The target is a BPL/LPL catalytic domain-containing protein from unclassified Candidatus Rokubacteria.

Target sequence: MGAGEGDGLEGTDVSDPGTAPGIDRLSIDLIRRRLASERLGRHIYLFGPAASSCALARQLADAGAEEGTVVLAEDVAGLHLAVLLRPDLPLRSAARFASIATLALADTLGSGGGPDAVECTMTARGTQYVILGIGAEWDPEHLAAARADRNGFTATFLDHLDRWFGRYEAEGVGALATGRRATGRPTIRELP

Starting nanobody, numbered sequentially along the chain: QVQLQESGGGLVQAGGSLKLSCTASGLPVILLTMGWFRQIARKKREFVASIRPSGGSTNYLDSVKGRFIISRDDAKNTLYLQMNSLKPEDTAVYYCAASIGFGPTGREESYKYWGQGTQVTVSS

This is the structural model for those sequences.
């Protein structure tokens, strides 16, 4: 994409109105084009920075939204992603779902070009659902230099999450023992 | 549990205008696919207009395109139908409908939540 645009925008040239390589706006269409999962991301909501993706996802879940519903909130230097899961397994295993998320994150981050910071949160409502929240931030210099791929991160993460969730559903906790996990401890919340 | 309450119906002369409102509770309207349907006496409900969640598209029954405008006010959690250039054949009970699903917006089966209806009567 580009007409007359060169390499990195911060150090060498000025963006042309159409196709500058530094443009990384979140786009549901671009995410879907890269997404292989048929379960996760069937319904994607995209909001601006004031939206709480996890709060909105919880409201959707309480109203009966299907598993795989995704709420994205775009931020200046990042995104927040909430995924609605409705596992068949007991939700008392919150640590296992947190492990699934960190395994998916580790696989996603291993390809480079990913965010500079990630946080994982998890909210459960009894046996009804789990809302998995991922906050990701890029160094502003990386966004300006067209080094960020937020659409690709989102699609790749959802695909890895679907893969790990499917393995857990089929094989239980044993499936999780072979994966490399992302660093950091997820924040876990249980709703009344 | 989404609840919908219509208002703004009434009697109007042909060529006139009327604005219907539908106030929602239980979910923000920005999360809802919402629509207006109308029922002429003893007939099936007919699709009029729809709007998908925030950033989403609108759709209209062909016979109302250019005359009716669907919109929403996120701060008031309210859906609107502005009806212009009204004709006697627009006389009906108008219903507000909502869903969190992404099914076809022109089919009443796609909508889980319904209001009680408001009468619009267009006289010659």
């Amino acid at each position: 994409m580009g007409a007359g645009e060169g390499d990195g925008l911060e150090g060498t040239d000025v963006s042309d109105p159409g196709t500058a390589p530094g443009i990384d706006r979140l786009s549901i269409d671009l995410i879907r084009r890269r997404l292989a999962s048929e379960r996760l991301g069937r319904h994607i909501y995209l909001f601006g920075p004031a939206a709480s993706s996890c709060a909105l996802a919880r409201q959707l879940a309480d109203a009966g939204a299907e598993e795989g519903t995704v709420v994205l909130a775009e931020d200046v230097a990042g995104l927040h992603l909430a995924v609605l899961l409705r596992p068949d397994l007991p939700l008392r295993s919150a640590a296992r779902f947190a492990s699934i998320a960190t395994l998916a994150l580790a696989d996603t981050l291993g390809s480079g070009g990913g965010p500079d910071a990630v946080e994982c949160t998890m909210t459960a409502r009894g046996t009804q659902y789990v809302i998995l929240g991922i906050g990701a931030e890029w160094d502003p210099e990386h966004l300006a230099a067209a080094r960020a791929d937020r659409n690709g991160f989102t699609a790749t993460f959802l695909d890895h999450l679907d893969r790990w969730f499917g393995r857990y559903e089929a094989e239980g906790v044993g499936a999780l023992a072979t994966g490399r996990r992302a660093t950091g401890r997820p924040t876990i919340r249980e709703l009344p | 549990q989404v609840q919908l309450q219509e208002s703004g119906g009434g009697l109007v002369q042909a060529g006139g205008s009327l604005k219907l409102s539908c106030t929602a509770s239980g979910l923000p309207v920005i999360l809802l696919t919402m629509g207006w349907f109308r029922q002429i006496a003893r007939k099936k409900r007919e699709f009029v207009a729809s709007i998908r969640p925030s950033g989403g598209s609108t759709n209209y029954l062909d016979s109302v395109k250019g005359r009716f405008i669907i919109s929403r006010d996120d701060a008031k959690n309210t859906l609107y139908l502005q009806m212009n250039s009204l004709k006697p054949e627009d006389t009906a009970v108008y219903y507000c409908a909502a869903s969190i699903g992404f099914g076809p917006t022109g089919r009443e089966e796609s909508y889980k939540y319904w209001g009680q209806g408001t009468q619009v009567t267009v006289s010659s």

All structures and binding effects described here are predicted by computation, and none has been measured in a laboratory.

Step 1 makes T105V in the binder's CDR3, and the mutation is predicted to be tolerated, with no real gain. The starting design has no reliable placement on the target. Replacing threonine's hydroxyl with a methyl makes the side chain more hydrophobic, but V105 finds no lasting partner. The starting design remains the baseline.

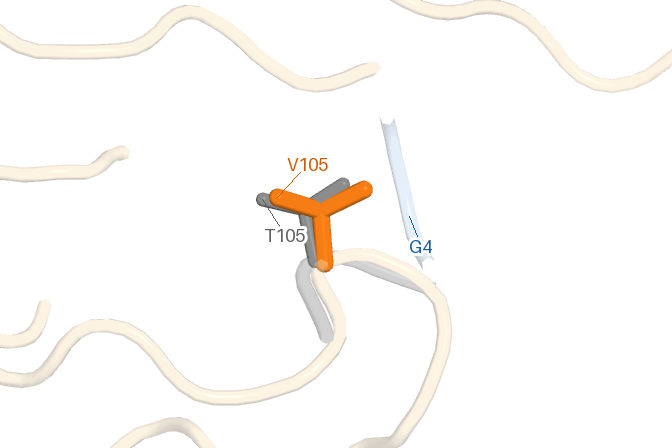
T105V near target G4, with the old side chain in gray, the new one in orange and the target in blue. These views use one predicted model apiece and draw its polar contacts as dashes; only those that persist from model to model count as bonds in the text.

Step 2 combines S57Y in CDR2 with I100A+K112Q in CDR3, a set that is expected to hurt. It adds an aromatic ring, trims a hydrophobic side chain and removes a positive charge. Neither baseline nor variant docks convincingly, so contacts cannot explain the decline.

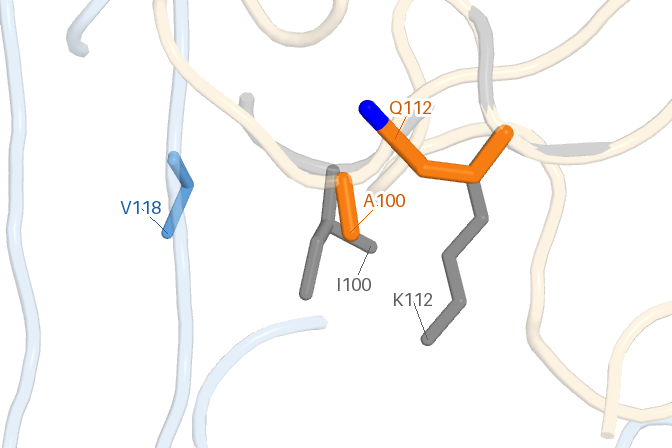
I100A and K112Q, shown with target V118.

In step 3, L31K in CDR1, the modelled interaction gets weaker. Again there is no trustworthy complex to inspect. Because this is a single mutation, however, we can tentatively infer that binder position 31 suits leucine better than a flexible, charged lysine.

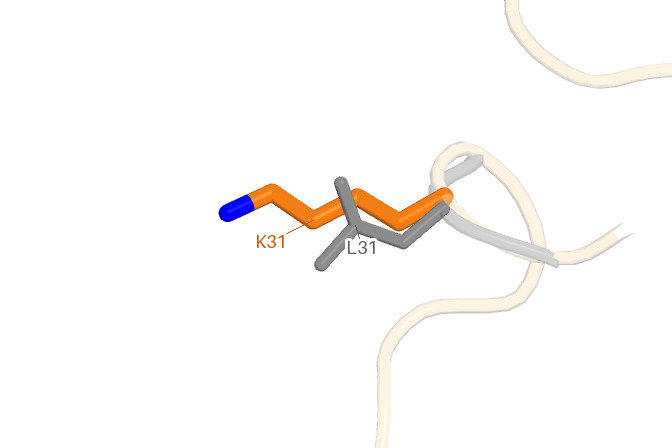
L31K, with no target residue near enough to draw.

Step 4, L27Q+S54K+I100L, changes all three CDRs and is predicted to be damaging. CDR1 becomes more polar, CDR2 gains a charge, and a CDR3 side chain changes its branching. The binding mode stays unresolved, and the loss cannot be assigned to any one mutation.

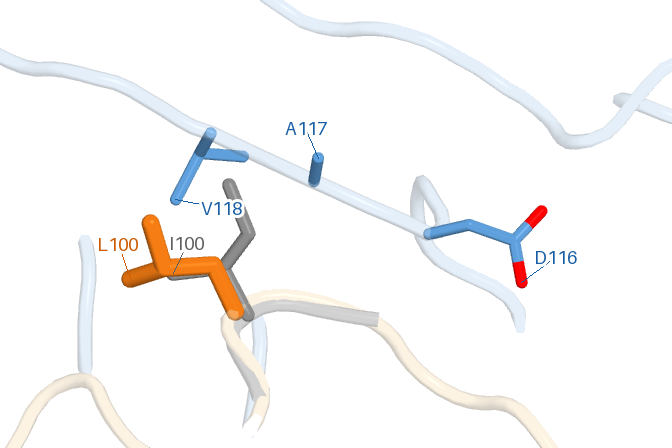
I100L beside target D116, A117 and V118.

Step 5 introduces G55D+I100A+F102W, which is expected to hurt. An acid enters CDR2, while CDR3 loses bulk at one site and gains it at another. With no dependable placement before or after, there is no structural explanation to offer, and the starting design is still the baseline.

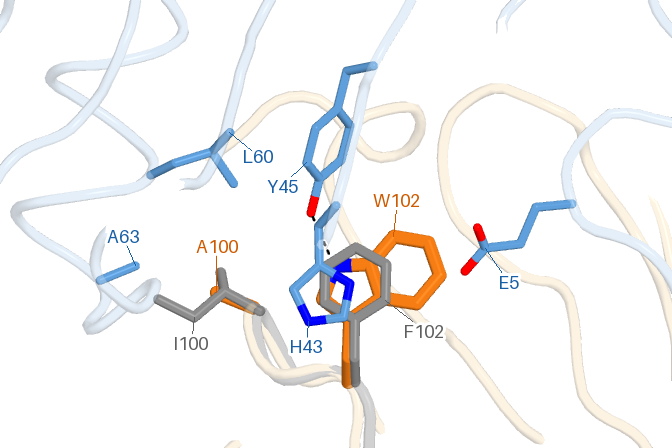
I100A and F102W with target E5, H43, Y45, L60 and A63.

Step 6 is F102R in CDR3, and the modelled interaction is about unchanged. This variant does take up a defined position. Binder R102 forms a salt bridge with target E74, rests against L46 and F47, and makes a main-chain hydrogen bond with the backbone of L46. It also lies near target R25, where repulsion between like charges may offset some of the benefit. New contacts need not add up to an improvement, and the mutation is not kept.

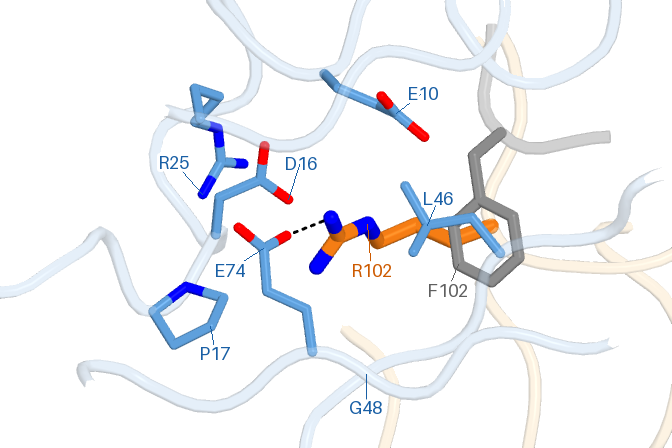
F102R among target residues including R25, L46 and E74.

Step 7 joins P28S in CDR1 to P104D+T105V in CDR3, and the combination is predicted to be advantageous. Unlike the baseline, this binder settles on the target, with a backbone hydrogen bond linking its S28 to target Q59. Binder D104 and V105 make no persistent contact.

Proline restricts the main chain and lacks an amide hydrogen, so removing two prolines may let the loops adopt more suitable shapes. T105V alone was neutral, which suggests that at least one proline replacement matters, without telling us which. All three mutations enter the baseline.

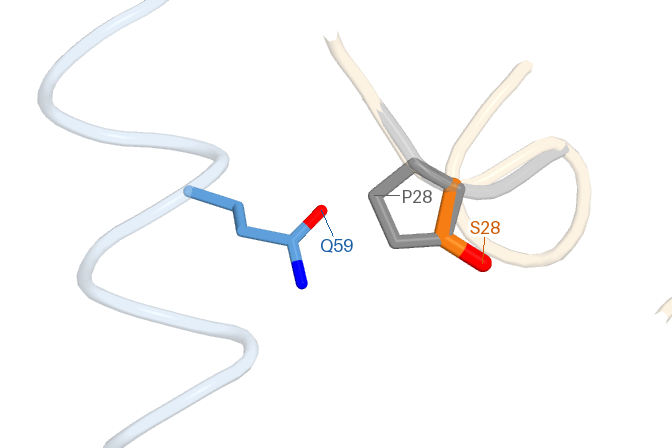
P28S next to target Q59.

With step 8, I30V+Y113S, the modelled interaction weakens. In CDR1, V30 still lies against target F47, as the larger isoleucine did. In CDR3, Y113 had a hydrogen bond to the backbone of target A63, which the much shorter serine does not replace. The binder also shifts, and its I100 loses contact with target G64. The missing hydrogen bond is a plausible cause, although the smaller residue at position 30 may contribute.

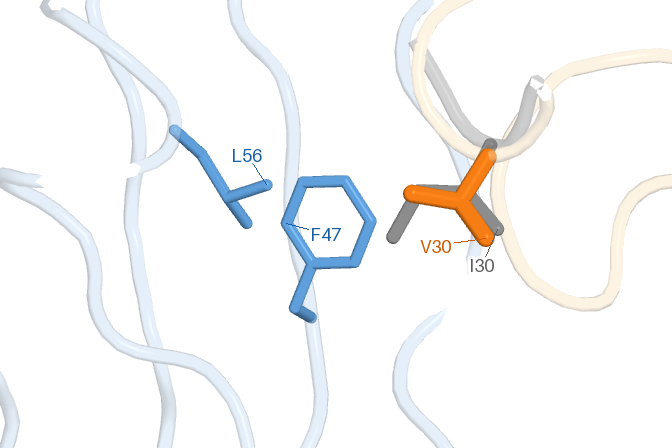
I30V with target F47 and L56.

Step 9 makes I100V in CDR3 and is predicted to be severely damaging. In the baseline, I100 nestles against target L60, A63, G64 and A65 and has a backbone hydrogen bond to Y45. Valine is only one carbon smaller, yet the variant can no longer be placed reliably. Isoleucine's extra reach seems to matter against this patch of mostly small, nonpolar residues.

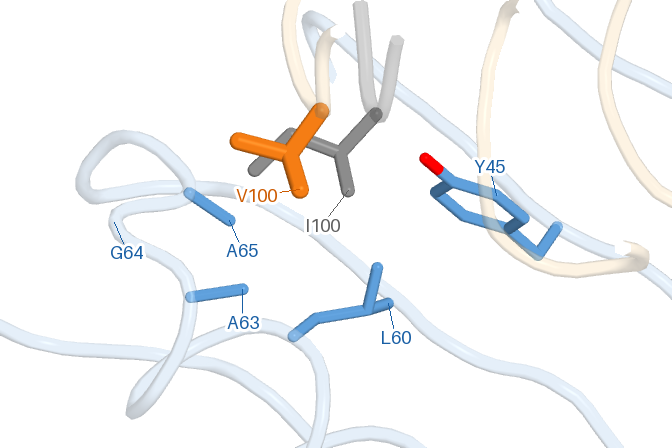
I100V with target Y45, L60, A63, G64 and A65.

Step 10, L31A+R52E+Y113K, is expected to hurt badly. Binder L31 sits among target Y45, F47, L56, Q59 and L60, spanning a strand and a helix, and alanine could cover little of that surface. Y113K removes the tyrosine that bonds to target A63, while R52E reverses a CDR2 charge that has no regular partner. The defined binding mode disappears. Lost hydrophobic packing is a reasonable suspect, but this step does not isolate it.

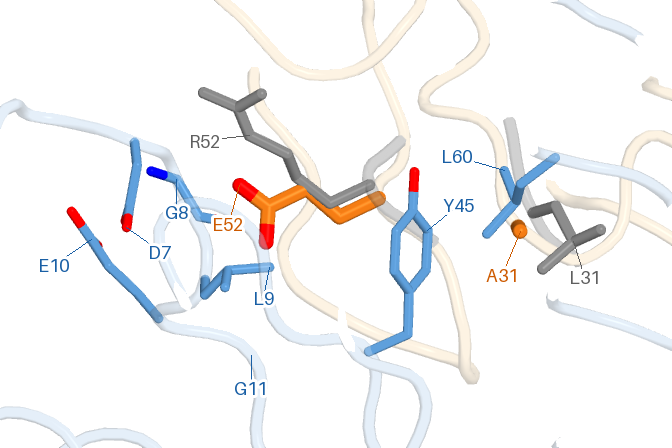
L31A and R52E with target D7 through G11, Y45 and L60.

In step 11, L31I is predicted to be tolerated, performing about as well as the baseline. Isoleucine keeps the contacts with target L56, Q59 and L60 on the helix but gives up Y45 and F47 on the strand. The binder moves, and its S28 gains a hydrogen bond to target Q59, which may compensate. A hydrophobic side chain of the same size appears acceptable here, but the baseline keeps leucine.

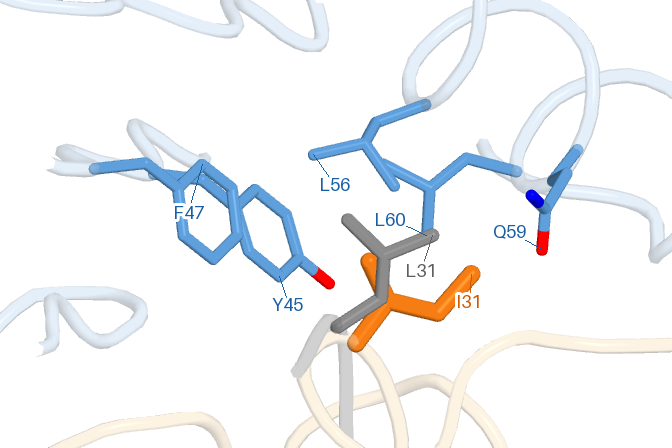
L31I among target Y45, F47, L56, Q59 and L60.

Step 12 makes I100L, and the modelled interaction gets weaker. The fit against target L60, A63, G64 and A65 gives way to an uncertain placement. Leucine has isoleucine's volume but branches farther from the backbone, whereas valine in step 9 had the same branch point with less length. Together they suggest that binder position 100 needs both the size and the shape of isoleucine.

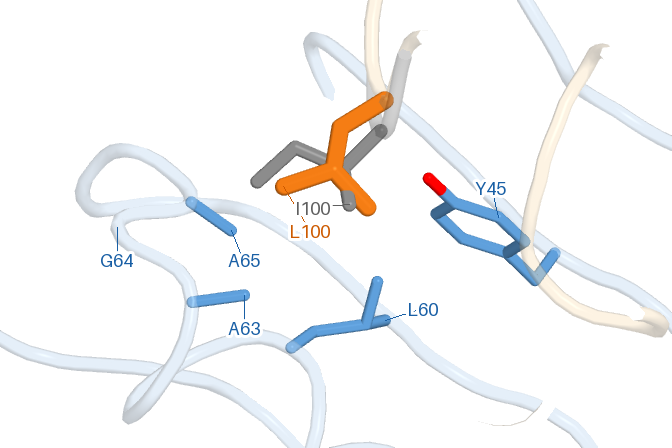
I100L with target Y45, L60, A63, G64 and A65.

Step 13 brings in L31V+F102K+Y113I, with heavy damage predicted. Three contacting residues change at once. L31 shortens within its hydrophobic cluster, F102 loses the ring that lay against target H43 and Y45, and Y113 loses the hydroxyl suited to bonding with target A63. No credible complex remains, and any of the three could be responsible.

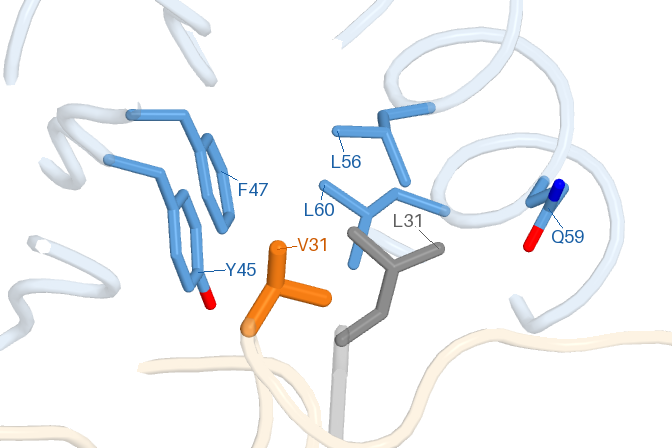
L31V with target Y45, F47, L56, Q59 and L60.

For step 14, L31H+R52L+G55Q, the modelled interaction becomes far weaker, and the binder has no settled position. Of the three original residues, only L31 was in steady contact with the target. A polar histidine ring may fit poorly among target F47, L56 and L60, though indirect effects of the two CDR2 mutations cannot be excluded.

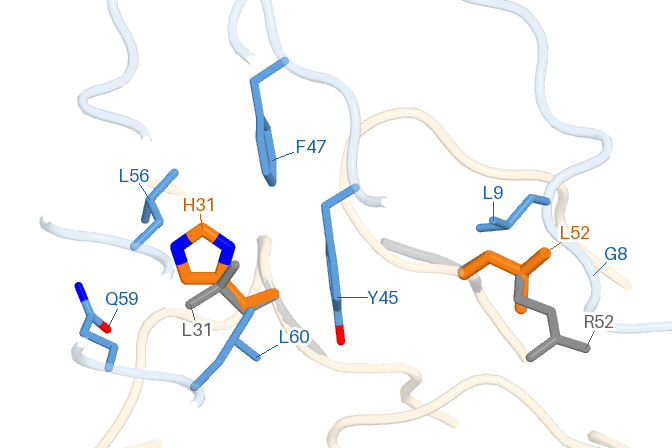
L31H and R52L with target G8, L9, Y45, F47, L56, Q59 and L60.

Step 15 makes G55D in CDR2, which is expected to help greatly. Neither glycine nor aspartate holds a steady target contact. The binder shifts, losing the backbone hydrogen bonds from its S28 to target Q59 and from its I100 to target Y45, as well as the contact of its L31 with Y45.

These contact changes do not explain the gain. Aspartate may restrict a loop that glycine left flexible, or its charge may act at a distance. The same mutation was part of the unfavorable set in step 5, on an earlier baseline, so a combination's result can be a poor guide to its members. G55D joins the baseline.

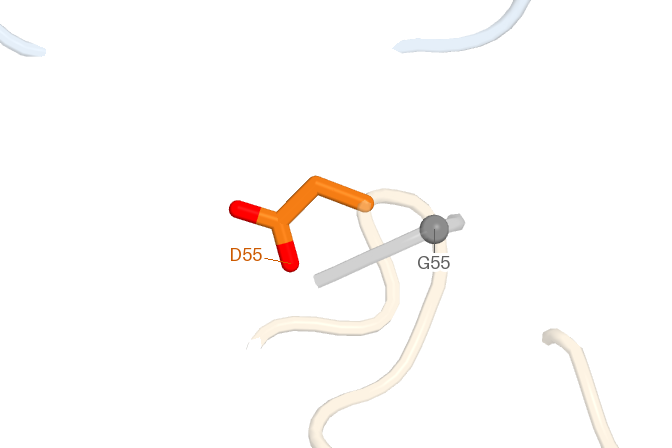
G55D, with no target residue within drawing range.

Step 16, I30L+D104S+E109S, is predicted to be strongly damaging. Binder I30 rested against target F47, whereas L30 only grazes it, and the binder changes position. The two CDR3 sites have no lasting contacts before or after, but their mutations remove two negative charges. Poorer packing, altered charge or a change in loop shape could each contribute.

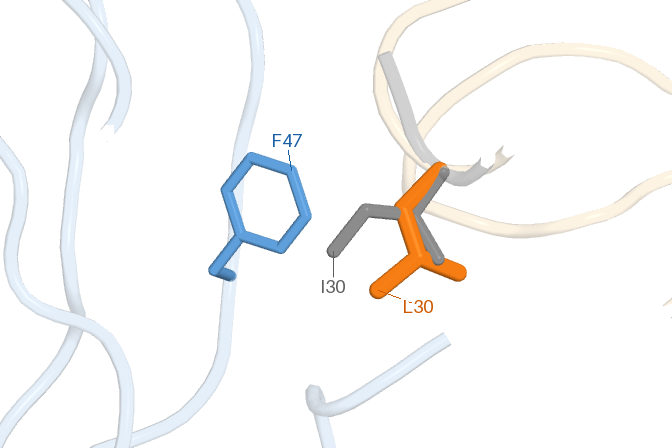
I30L beside target F47.

Step 17 makes L31A alone, and the modelled interaction weakens sharply. In this baseline, L31 contacts target F47, L56, Q59 and L60. With only a methyl group there, the binder no longer docks reliably. This isolates what step 10 could only suggest, and it fits the results for lysine and isoleucine: the site appears to need a sizeable aliphatic side chain.

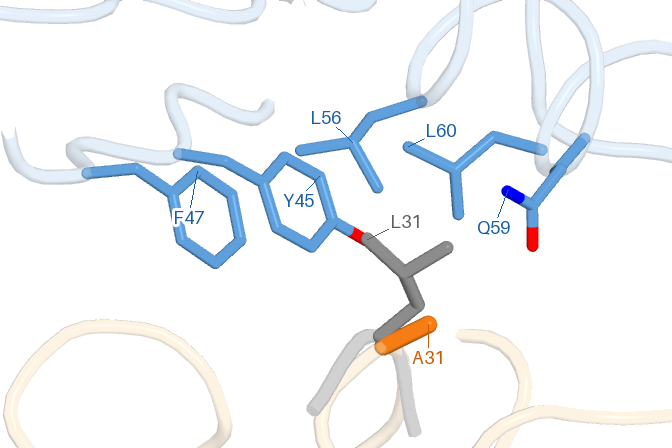
L31A with target Y45, F47, L56, Q59 and L60.

Step 18 introduces R52N+V105P and is predicted to be advantageous. Neither the CDR2 site nor the CDR3 site touches the target consistently, before or after, so the benefit is presumably indirect. Proline may steady CDR3, or removing a long, positive arginine may suit CDR2. The two effects are not separated, and both mutations are kept.

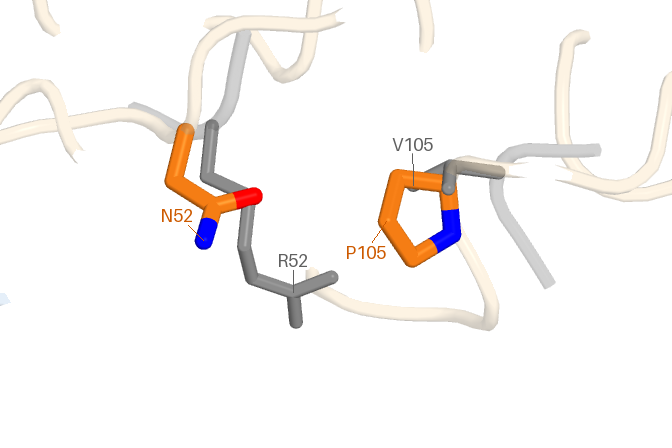
R52N and V105P, with no target residue close enough to show.

The best design is therefore P28S+R52N+G55D+P104D+T105P relative to the start. Its predicted interaction is far better than that of the starting nanobody, although confidence in the modelled interface is only moderate.

Final sequence: QVQLQESGGGLVQAGGSLKLSCTASGLSVILLTMGWFRQIARKKREFVASINPSDGSTNYLDSVKGRFIISRDDAKNTLYLQMNSLKPEDTAVYYCAASIGFGDPGREESYKYWGQGTQVTVSS

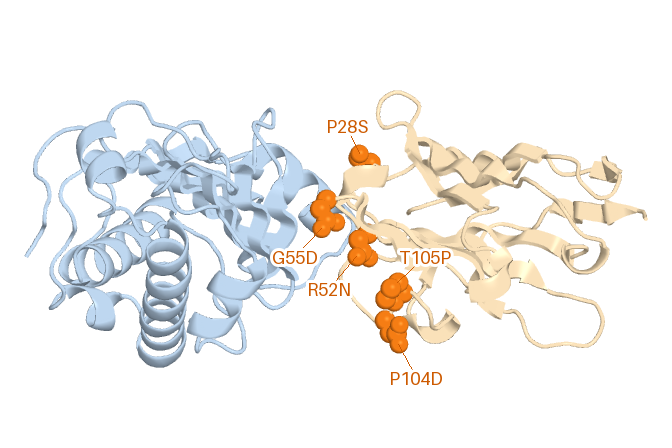
The whole final complex, with the target in pale blue, the binder in pale orange and the side chains that differ from the start as orange spheres.

The predictions favor a binder that covers a largely hydrophobic surface formed by the target strand from H43 to F47, the helix residues L56, Q59, L60 and A63, and the loop residue A65. CDR1 supplies aliphatic side chains. Binder L27 lies against target Q59, L60 and A63, binder I30 against F47, and binder L31 bridges F47 and the helix. Position 31 is best given leucine or isoleucine. Isoleucine is the safer choice at position 30, though its replacements came only in combinations.

In CDR3, binder I100 meets target A63 and A65, and even its closest relatives, valine and leucine, are disfavored. Binder G101 and F102 make backbone hydrogen bonds to target Y45 and H43, respectively, and F102 lies along H43, I44 and Y45. An aromatic ring suits that spot, although arginine was tolerated in the starting design. In CDR2, binder P53 rests on target Y45, while binder S54 touches F47 and hydrogen bonds to the backbone of L46. No step isolates the needs of binder positions 27, 53, 54 or 101.

Around these contacts, the predictions favor aspartate at binder position 55, serine at 28 together with aspartate at 104, and asparagine at 52 together with proline at 105. None of these is a steady contact in the final model, so the room for improvement appears to lie in neighboring loop positions. The changes to avoid are shrinking L31 or giving it a charge, altering the length or branching of I100, and replacing several contacting side chains at once.